# Substitutions in a minibinder against an Escherichia coli transferase

The target is a transferase from Escherichia coli.

Target sequence: MIGANCLIGNYAFIRPGTIISNGVKIGFATEIKNAVIEAEATIGPQCFIADSVVANQTYLGAQVRTSNHRLDQQPVSVRTPEGIIATECDKLGCYIGQRSRLGVQVIILPGRIISPNTQLGPRVIVERNLPTGTYSLRQELIRTGD

Starting binder sequence: MLSMFKITKEDYNEKKKYLSEEELRRLFKKPFKIYYIFGKYFFKKLKKAGADDDELEELEDIIDFAEDFLDDDDDDDN

Predicted complex (target, then binder):
Amino acid sequence: MIGANCLIGNYAFIRPGTIISNGVKIGFATEIKNAVIEAEATIGPQCFIADSVVANQTYLGAQVRTSNHRLDQQPVSVRTPEGIIATECDKLGCYIGQRSRLGVQVIILPGRIISPNTQLGPRVIVERNLPTGTYSLRQELIRTGD
Amino acid sequence: MLSMFKITKEDYNEKKKYLSEEELRRLFKKPFKIYYIFGKYFFKKLKKAGADDDELEELEDIIDFAEDFLDDDDDDDN
Repeated sequence: MIGANCLIGNYAFIRPGTIISNGVKIGFATEIKNAVIEAEATIGPQCFIADSVVANQTYLGAQVRTSNHRLDQQPVSVRTPEGIIATECDKLGCYIGQRSRLGVQVIILPGRIISPNTQLGPRVIVERNLPTGTYSLRQELIRTGD
Repeated sequence: MLSMFKITKEDYNEKKKYLSEEELRRLFKKPFKIYYIFGKYFFKKLKKAGADDDELEELEDIIDFAEDFLDDDDDDDN
């Protein structure tokens, strides 16, 4: 199902199990499967969004990738404040809270939850649930030649 | 998430008029599993934060519907 007033970029692959609400923008060559994309979300080019929720009014930069499968092949778990939800899913992506903005090449590990109104700088790897806030990587450029 | 669940349920109810059970599972098993998992997460989080009973009831209805769909004899085929 795809809602009204959506913009779907060239070579985007919207695979089965995907539900897209109104006003969603999906960039060039982005692949989406088994995902719920809420209203007014913008998903950049060359993303992989799988088994996930992308809540309303979010912005995902280019090449944002959701990981939906654990390397140890165990079922995905979702951490809550009071414990762990054993999902019994071999594949589960993430929940990206409303109005959050993710920089290019952000990677989200399986089963993680990003709170609403959160900003992530480029190349952040989300390895735990993130409370609302602004997160970035510290980088040091070292000039080694001329 | 509440409004997208309602839309998904309406789509399911329409499609089940003409799709086989296997086709329905292919299209809806994952969306309803996602609603179940994240519905439980938000129910627990909001209950701890003191959310009102009406909001919790809506999440509980989502969780219950999704659970019933997911338990529809598929687990008995082990």

All structures and binding effects described here come from computation, not from measurement.

## The first helix and the patch around target Y95

Would I7T with D11Y tighten or loosen the binder's grip on the target?

Neither, the prediction suggests, so the starting design remains the reference, the best design so far and the base for the next round. Both positions lie in the binder's first helix. T7 rests against target M1 as the isoleucine does, while Y11 reaches target M1 and I19, where the aspartate only grazes M1. The added contact brings no evident net benefit.

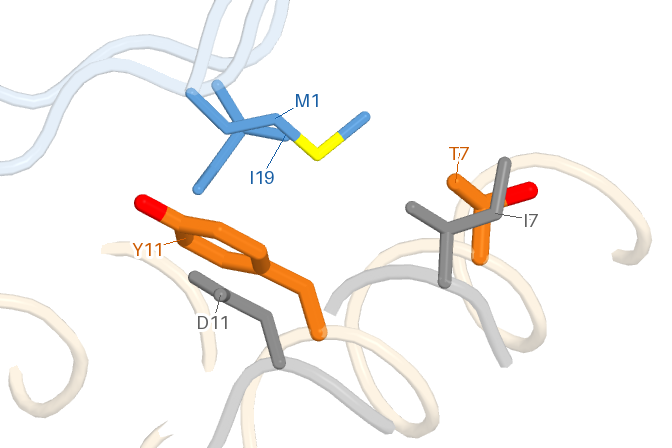
Binder substitutions I7T and D11Y, with old side chains in gray and new ones in orange, beside target M1 and I19 in blue. The close-ups each come from a single predicted structure, whose polar contacts are dashed; only those that persist from model to model count as bonds in the text.

Would L27M with F42M hurt how this binder sticks?

Yes, it is predicted to hurt badly. Both positions are in the second helix. Binder residue 27 only brushes target G17 either way, but F42 lies against target Y95 and methionine keeps no steady contact. Losing that pairing of aromatic rings is a plausible cause, and binder F38 also loses target V53.

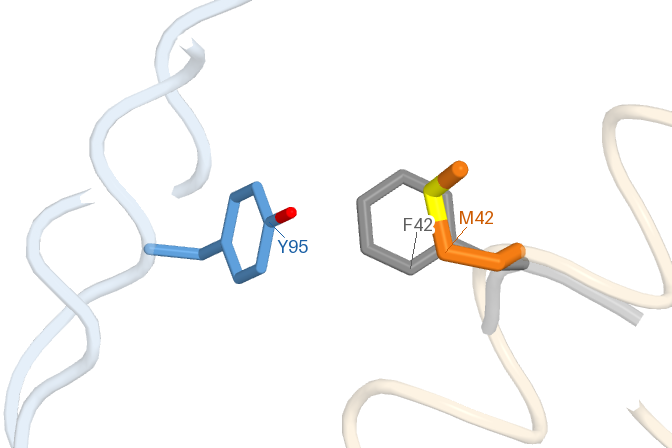
Binder substitution F42M beside target Y95.

How does a binder with D11H and F42I compare with the reference?

It is predicted to fall far short. Binder H11 meets target M1 and I42 still touches target Y95, but binder I7, P31 and F38 each lose a contact. Simply reaching Y95 may not be enough, since a branched aliphatic side chain cannot offer the flat face of a ring.

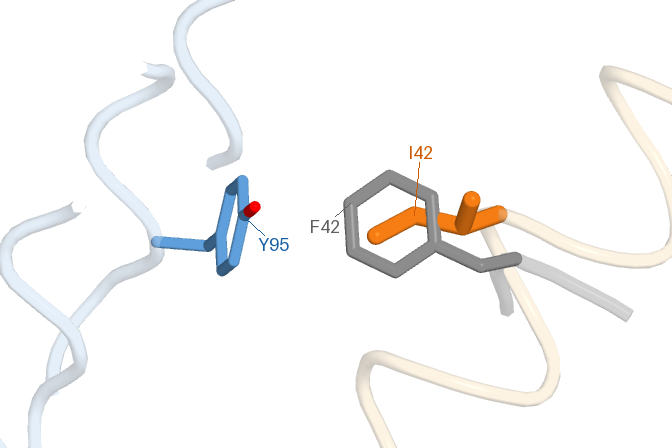
Binder substitution F42I beside target Y95.

Is the variant with F38M and K45T worth synthesizing for tighter binding?

No, it is expected to bind much worse. Binder F38 sits in a largely hydrophobic patch formed by target V53, L92, C94, Y95 and I113. Methionine keeps only Y95, and the binder shifts. Binder residue 45 makes only glancing contact before and after, so the missing ring is the likelier cause.

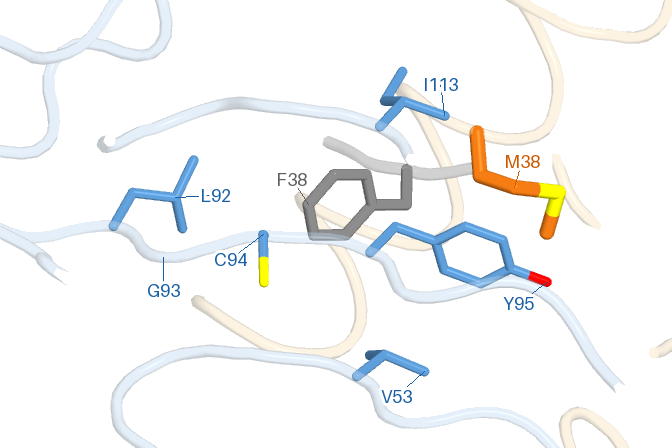
Binder substitution F38M among target V53, L92, C94, Y95 and I113.

Would L27F with F42M tighten or loosen the grip?

Loosen it, according to the prediction. Binder F27 still only skims target G17, and position 42 again loses target Y95. F42M does poorly with two different partners, which points to the value of F42 without isolating it.

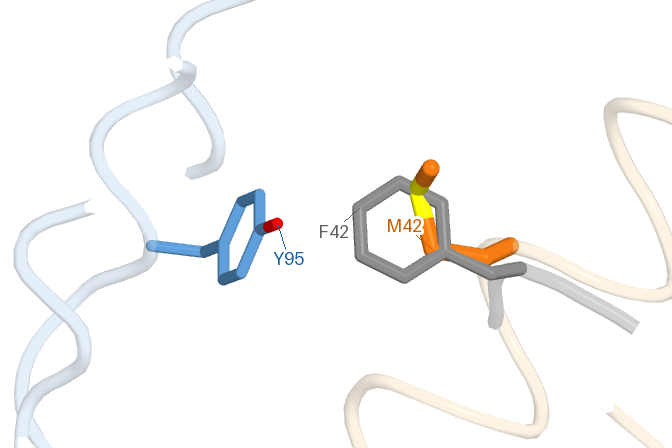
Binder substitution F42M with target Y95.

Would M4R with F42V weaken the binder's hold?

Yes, the computed loss is large. In the first helix, binder M4 lies across target I19, S21, V36 and E38. Arginine keeps only E38 of these and forms hydrogen bonds to target Y95 and Q98 as the binder moves. A charged group may suit I19 and V36 poorly, though binder V42, which still touches Y95 but has no ring, could share the blame.

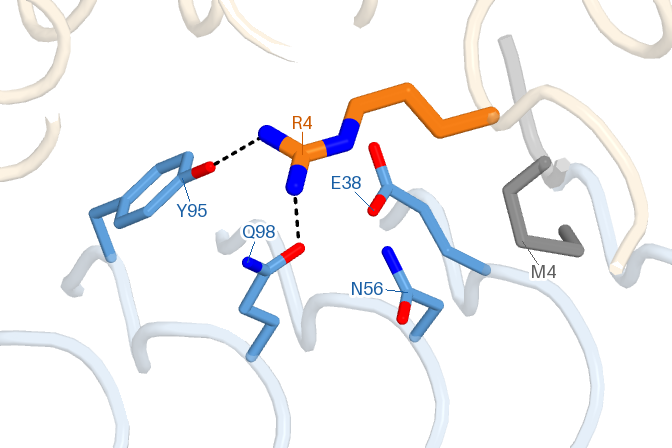
Binder substitution M4R near target E38, N56, Y95 and Q98, with the old binder laid onto the new pose.

## The second helix opposite target D51 and T87

How do R26F and K33R together fare against the reference?

They are predicted to underperform it. Binder F26 finds target P16, where R26 has no lasting contact. Binder R33 stays against target C89 but lacks the lysine's hydrogen bond to the backbone of target T87, a loss that may outweigh the new contact.

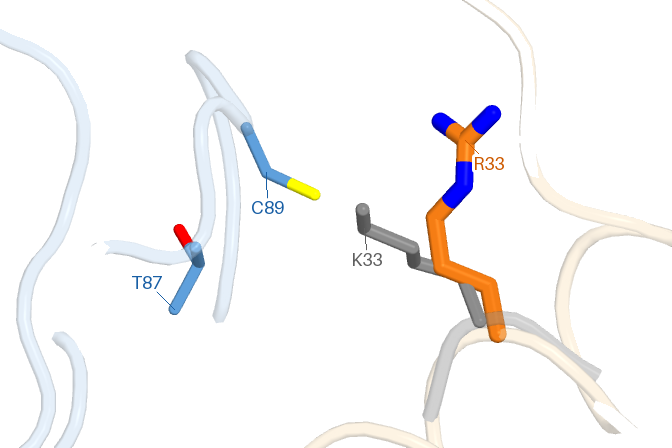
Binder substitution K33R beside target T87 and C89.

Is the variant with L27E and I34L worth making if the goal is tighter binding?

Yes, it is predicted to bind far better, and it becomes the reference, carrying both substitutions forward. Binder I34 rests on target D51, whereas leucine reaches A35, D51, S52 and V53. The two side chains are the same size, but leucine branches farther from the backbone, which may fit this surface better. Binder E27 only grazes target M1 and G17, much as L27 grazes G17, so the contacts point to I34L, although it is not tested alone.

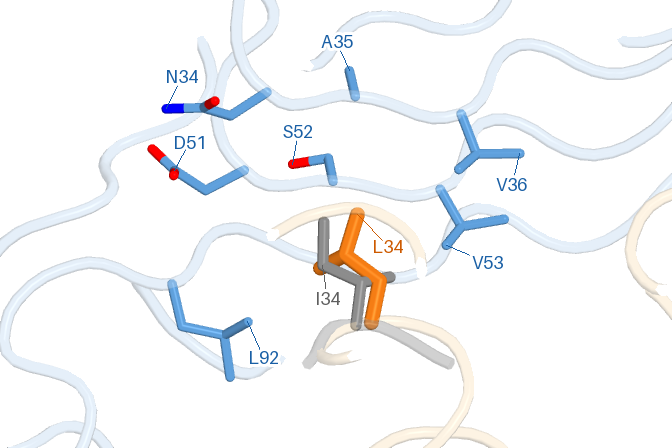
Binder substitution I34L among target A35, D51, S52 and V53.

Would Y35L with I37M tighten or loosen the grip?

Loosen it considerably, in the prediction. Binder Y35 leans on target V36, and leucine makes no steady contact in its place. Binder I37 spans target T87 and L92, while methionine keeps only T87. Each substitution thus removes nonpolar contact, and either could contribute.

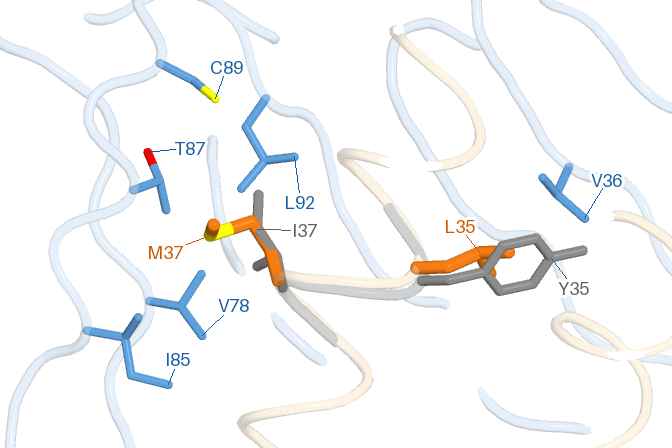
Binder substitutions Y35L and I37M near target V36, T87 and L92.

## Binder positions 30, 33 and 41

Would Y41A with F42Y hurt how the binder sticks?

Yes, a large loss is predicted. Binder Y41 lies against target T80 and I113, and alanine does no more than brush them. Binder Y42 leaves target Y95 and only grazes target P116, so an aromatic ring at that position does not guarantee the contact.

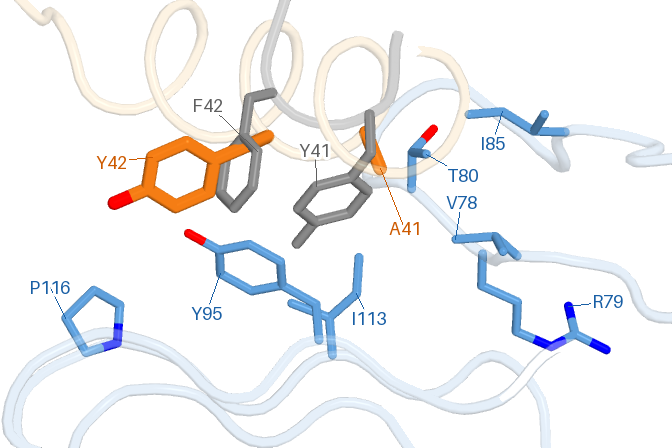
Binder substitutions Y41A and F42Y near target T80, Y95, I113 and P116.

How does a binder with I7T and Y41L measure up to the reference?

It is expected to do much worse. Binder T7 keeps the contact with target M1. Binder L41 holds target T80 but loses I113, and neighboring binder K40 loses target I85. Since I7T is part of a neutral pair in the first round, Y41L is the likelier cause, perhaps because leucine cannot span what the ring does.

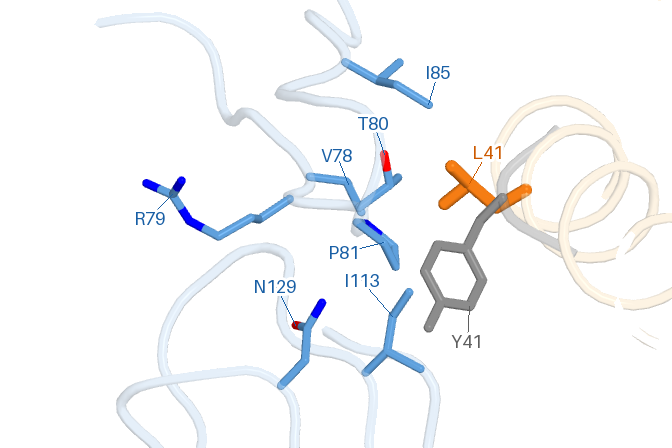
Binder substitution Y41L near target T80, I85 and I113.

Is the variant with K30Y and K33D worth synthesizing?

No, its predicted binding is far worse. Binder K30 touches target N34, forms a salt bridge with D51 and donates a hydrogen bond to the backbone of K91. Tyrosine keeps only N34. Binder D33 gives up both target T87 and C89. A rigid ring and a short acid seem unable to follow the paths of the long, flexible lysines.

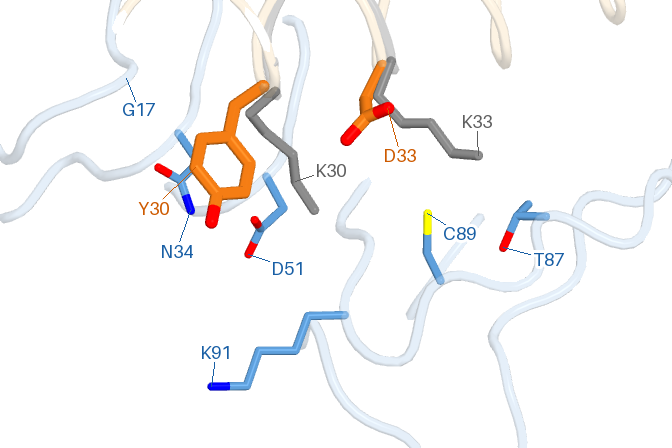
Binder substitutions K30Y and K33D near target N34, D51, T87, C89 and K91.

Would M1H with Y41E tighten or loosen the grip?

Loosen it sharply, the computation suggests. In the reference, the backbone of binder M1, in the opening loop, forms a hydrogen bond to target E38, and Y41 covers target T80 and I113. The variant cannot be placed reliably on the target, so its contacts offer no explanation. A charge beside the nonpolar I113 could be unfavorable, but that is conjecture.

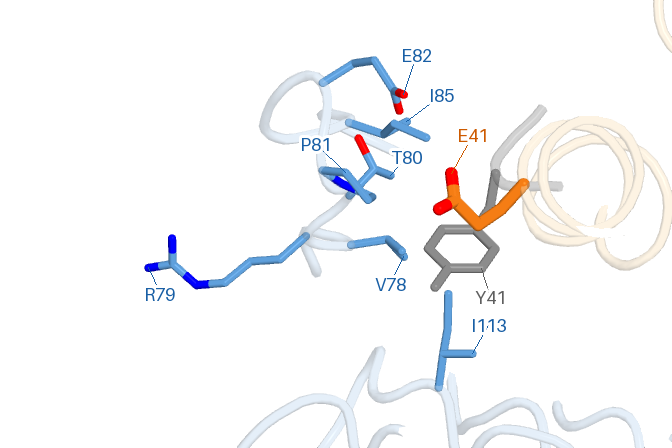
Binder substitution Y41E with target T80, I85 and I113.

Would K30R with Y41F weaken the binder's hold?

Yes, it is predicted to, although both changes are conservative. Binder R30 keeps the salt bridge to target D51 and the hydrogen bond to K91, but no longer nestles against D51. Binder F41 retains target T80 and I113 and adds R79. The contacts barely explain the result, though the looser fit at D51 or the missing hydroxyl may matter.

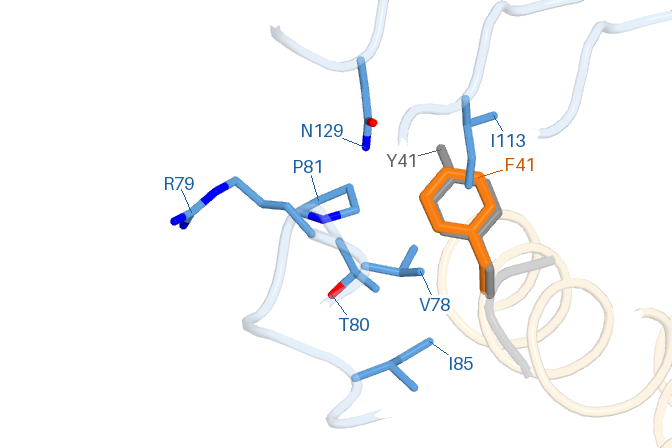
Binder substitution Y41F near target R79, T80 and I113.

How does a binder with K30M and K33R compare with the reference?

It is predicted to outperform it and becomes the new reference, with both substitutions kept. Binder M30 stays against target N34 and D51 without the lysine's salt bridge or hydrogen bond. Binder R33 keeps target C89 and loses the bond to T87. These losses do not explain a gain. Methionine may cost less to remove from water than lysine, and the earlier poor showing of K33R with R26F hints at K30M, but neither is isolated.

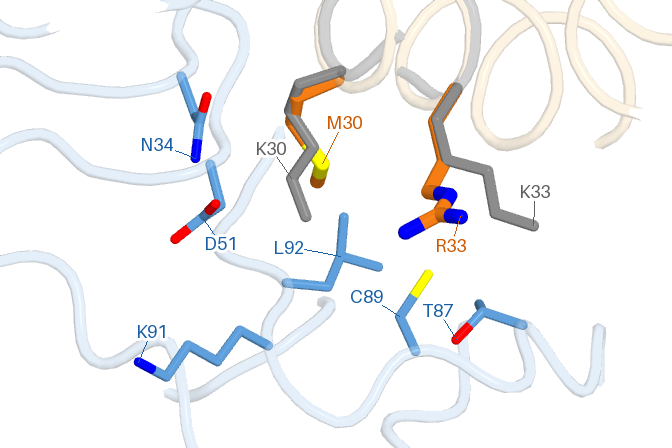
Binder substitutions K30M and K33R near target N34, D51, T87, C89 and K91.

## The edge near target E82

Is the variant with F5N and K47R worth making for tighter binding?

No, it is expected to bind much worse. In the second helix, binder R47 gains a salt bridge to target E82, where the lysine has no stable contact. Position 5, in the first helix, has no steady partner on the target either way, yet binder M4 loses target I19 and binder I7 loses target M1. F5 may help hold that helix in place.

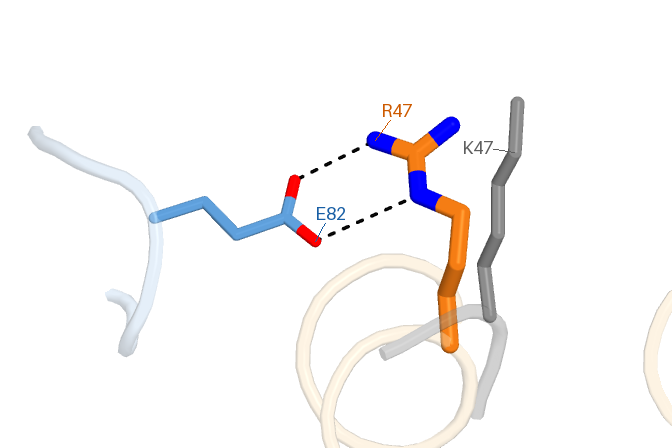
Binder substitution K47R beside target E82.

Would F5N with K44S tighten or loosen the grip?

Loosen it, by the prediction. Binder K44 only skims target T80, E82 and I85, while serine forms hydrogen bonds to the side chain and backbone of E82. Meanwhile binder M4 loses target I19, S21 and V36. Both rounds with F5N disturb the first helix's contacts, which makes it the likelier culprit.

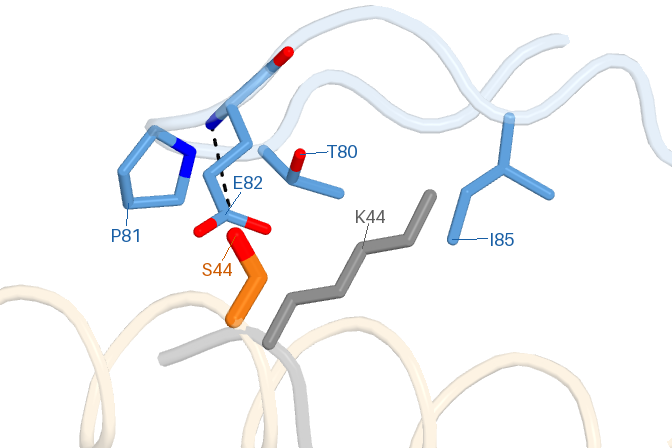
Binder substitution K44S near target T80, E82 and I85.

## The surface around target N34 and V53

Would M1A with L34A hurt how the binder sticks?

Yes, the modelled loss is large. Binder A1 lacks the backbone hydrogen bond to target E38. Binder A34 merely grazes target V53, where leucine covers A35, D51, S52 and V53. Alanine probably leaves a gap there, though the change at position 1 may contribute.

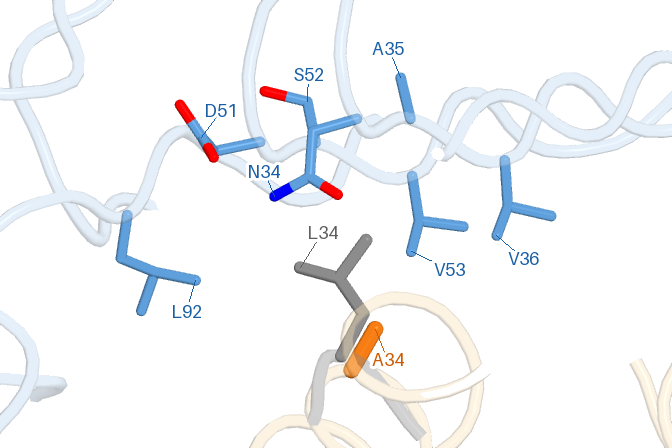
Binder substitution L34A among target A35, D51, S52 and V53.

How do M30N and Y35I together fare against the reference?

They are predicted to underperform it. Binder N30 forms a hydrogen bond to target N34 but loses D51. Binder I35 loses target V36, as leucine does at this position. Both new side chains may be too short to cover the same surface.

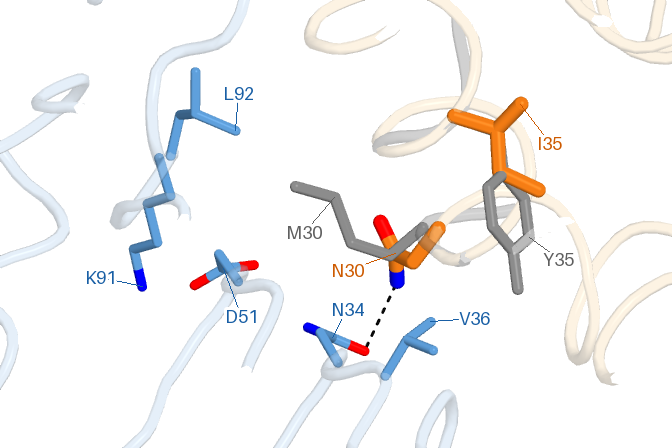
Binder substitutions M30N and Y35I near target N34, V36 and D51.

## The interface as a whole

The best design carries L27E, K30M, K33R and I34L. It is predicted to bind far better than the starting binder, and its interface is modelled with confidence. In this model, binder E27 also rests on target P16 and forms a hydrogen bond to the backbone of G17.

Final binder sequence: MLSMFKITKEDYNEKKKYLSEEELRREFKMPFRLYYIFGKYFFKKLKKAGADDDELEELEDIIDFAEDFLDDDDDDDN

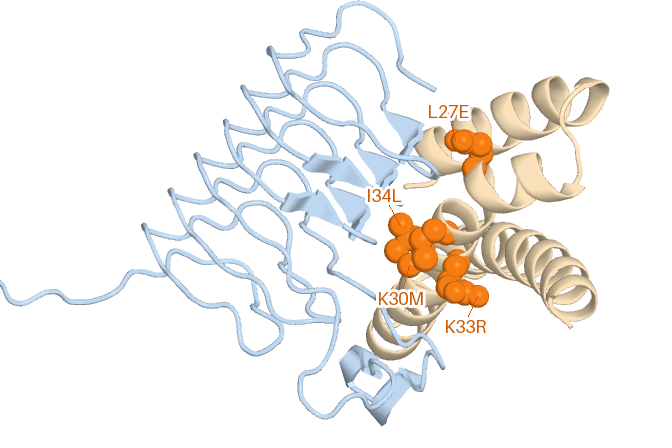
The final complex, with the target in pale blue, the binder in pale orange and the side chains that differ from the start as orange spheres.

The predictions favor a closely fitted, largely nonpolar face on the binder's second helix. That means leucine at 34 against target A35, D51, S52 and V53, and phenylalanine at 38 in the patch around target L92 and Y95. Around them, they favor tyrosine at 35 on target V36, isoleucine at 37 on T87 and L92, tyrosine at 41 across T80 and I113, and phenylalanine at 42 on Y95. Methionine at 30 with arginine at 33 is the best pairing tried there. In the first helix, binder M4 and F5 appear worth keeping.

Since every substitution comes in a pair, these preferences are inferences. The predictions argue against shortening the central side chains, replacing the rings even with close relatives, or putting a charge at position 4 or 41. New polar contacts with target E82 do not rescue the variants that make them.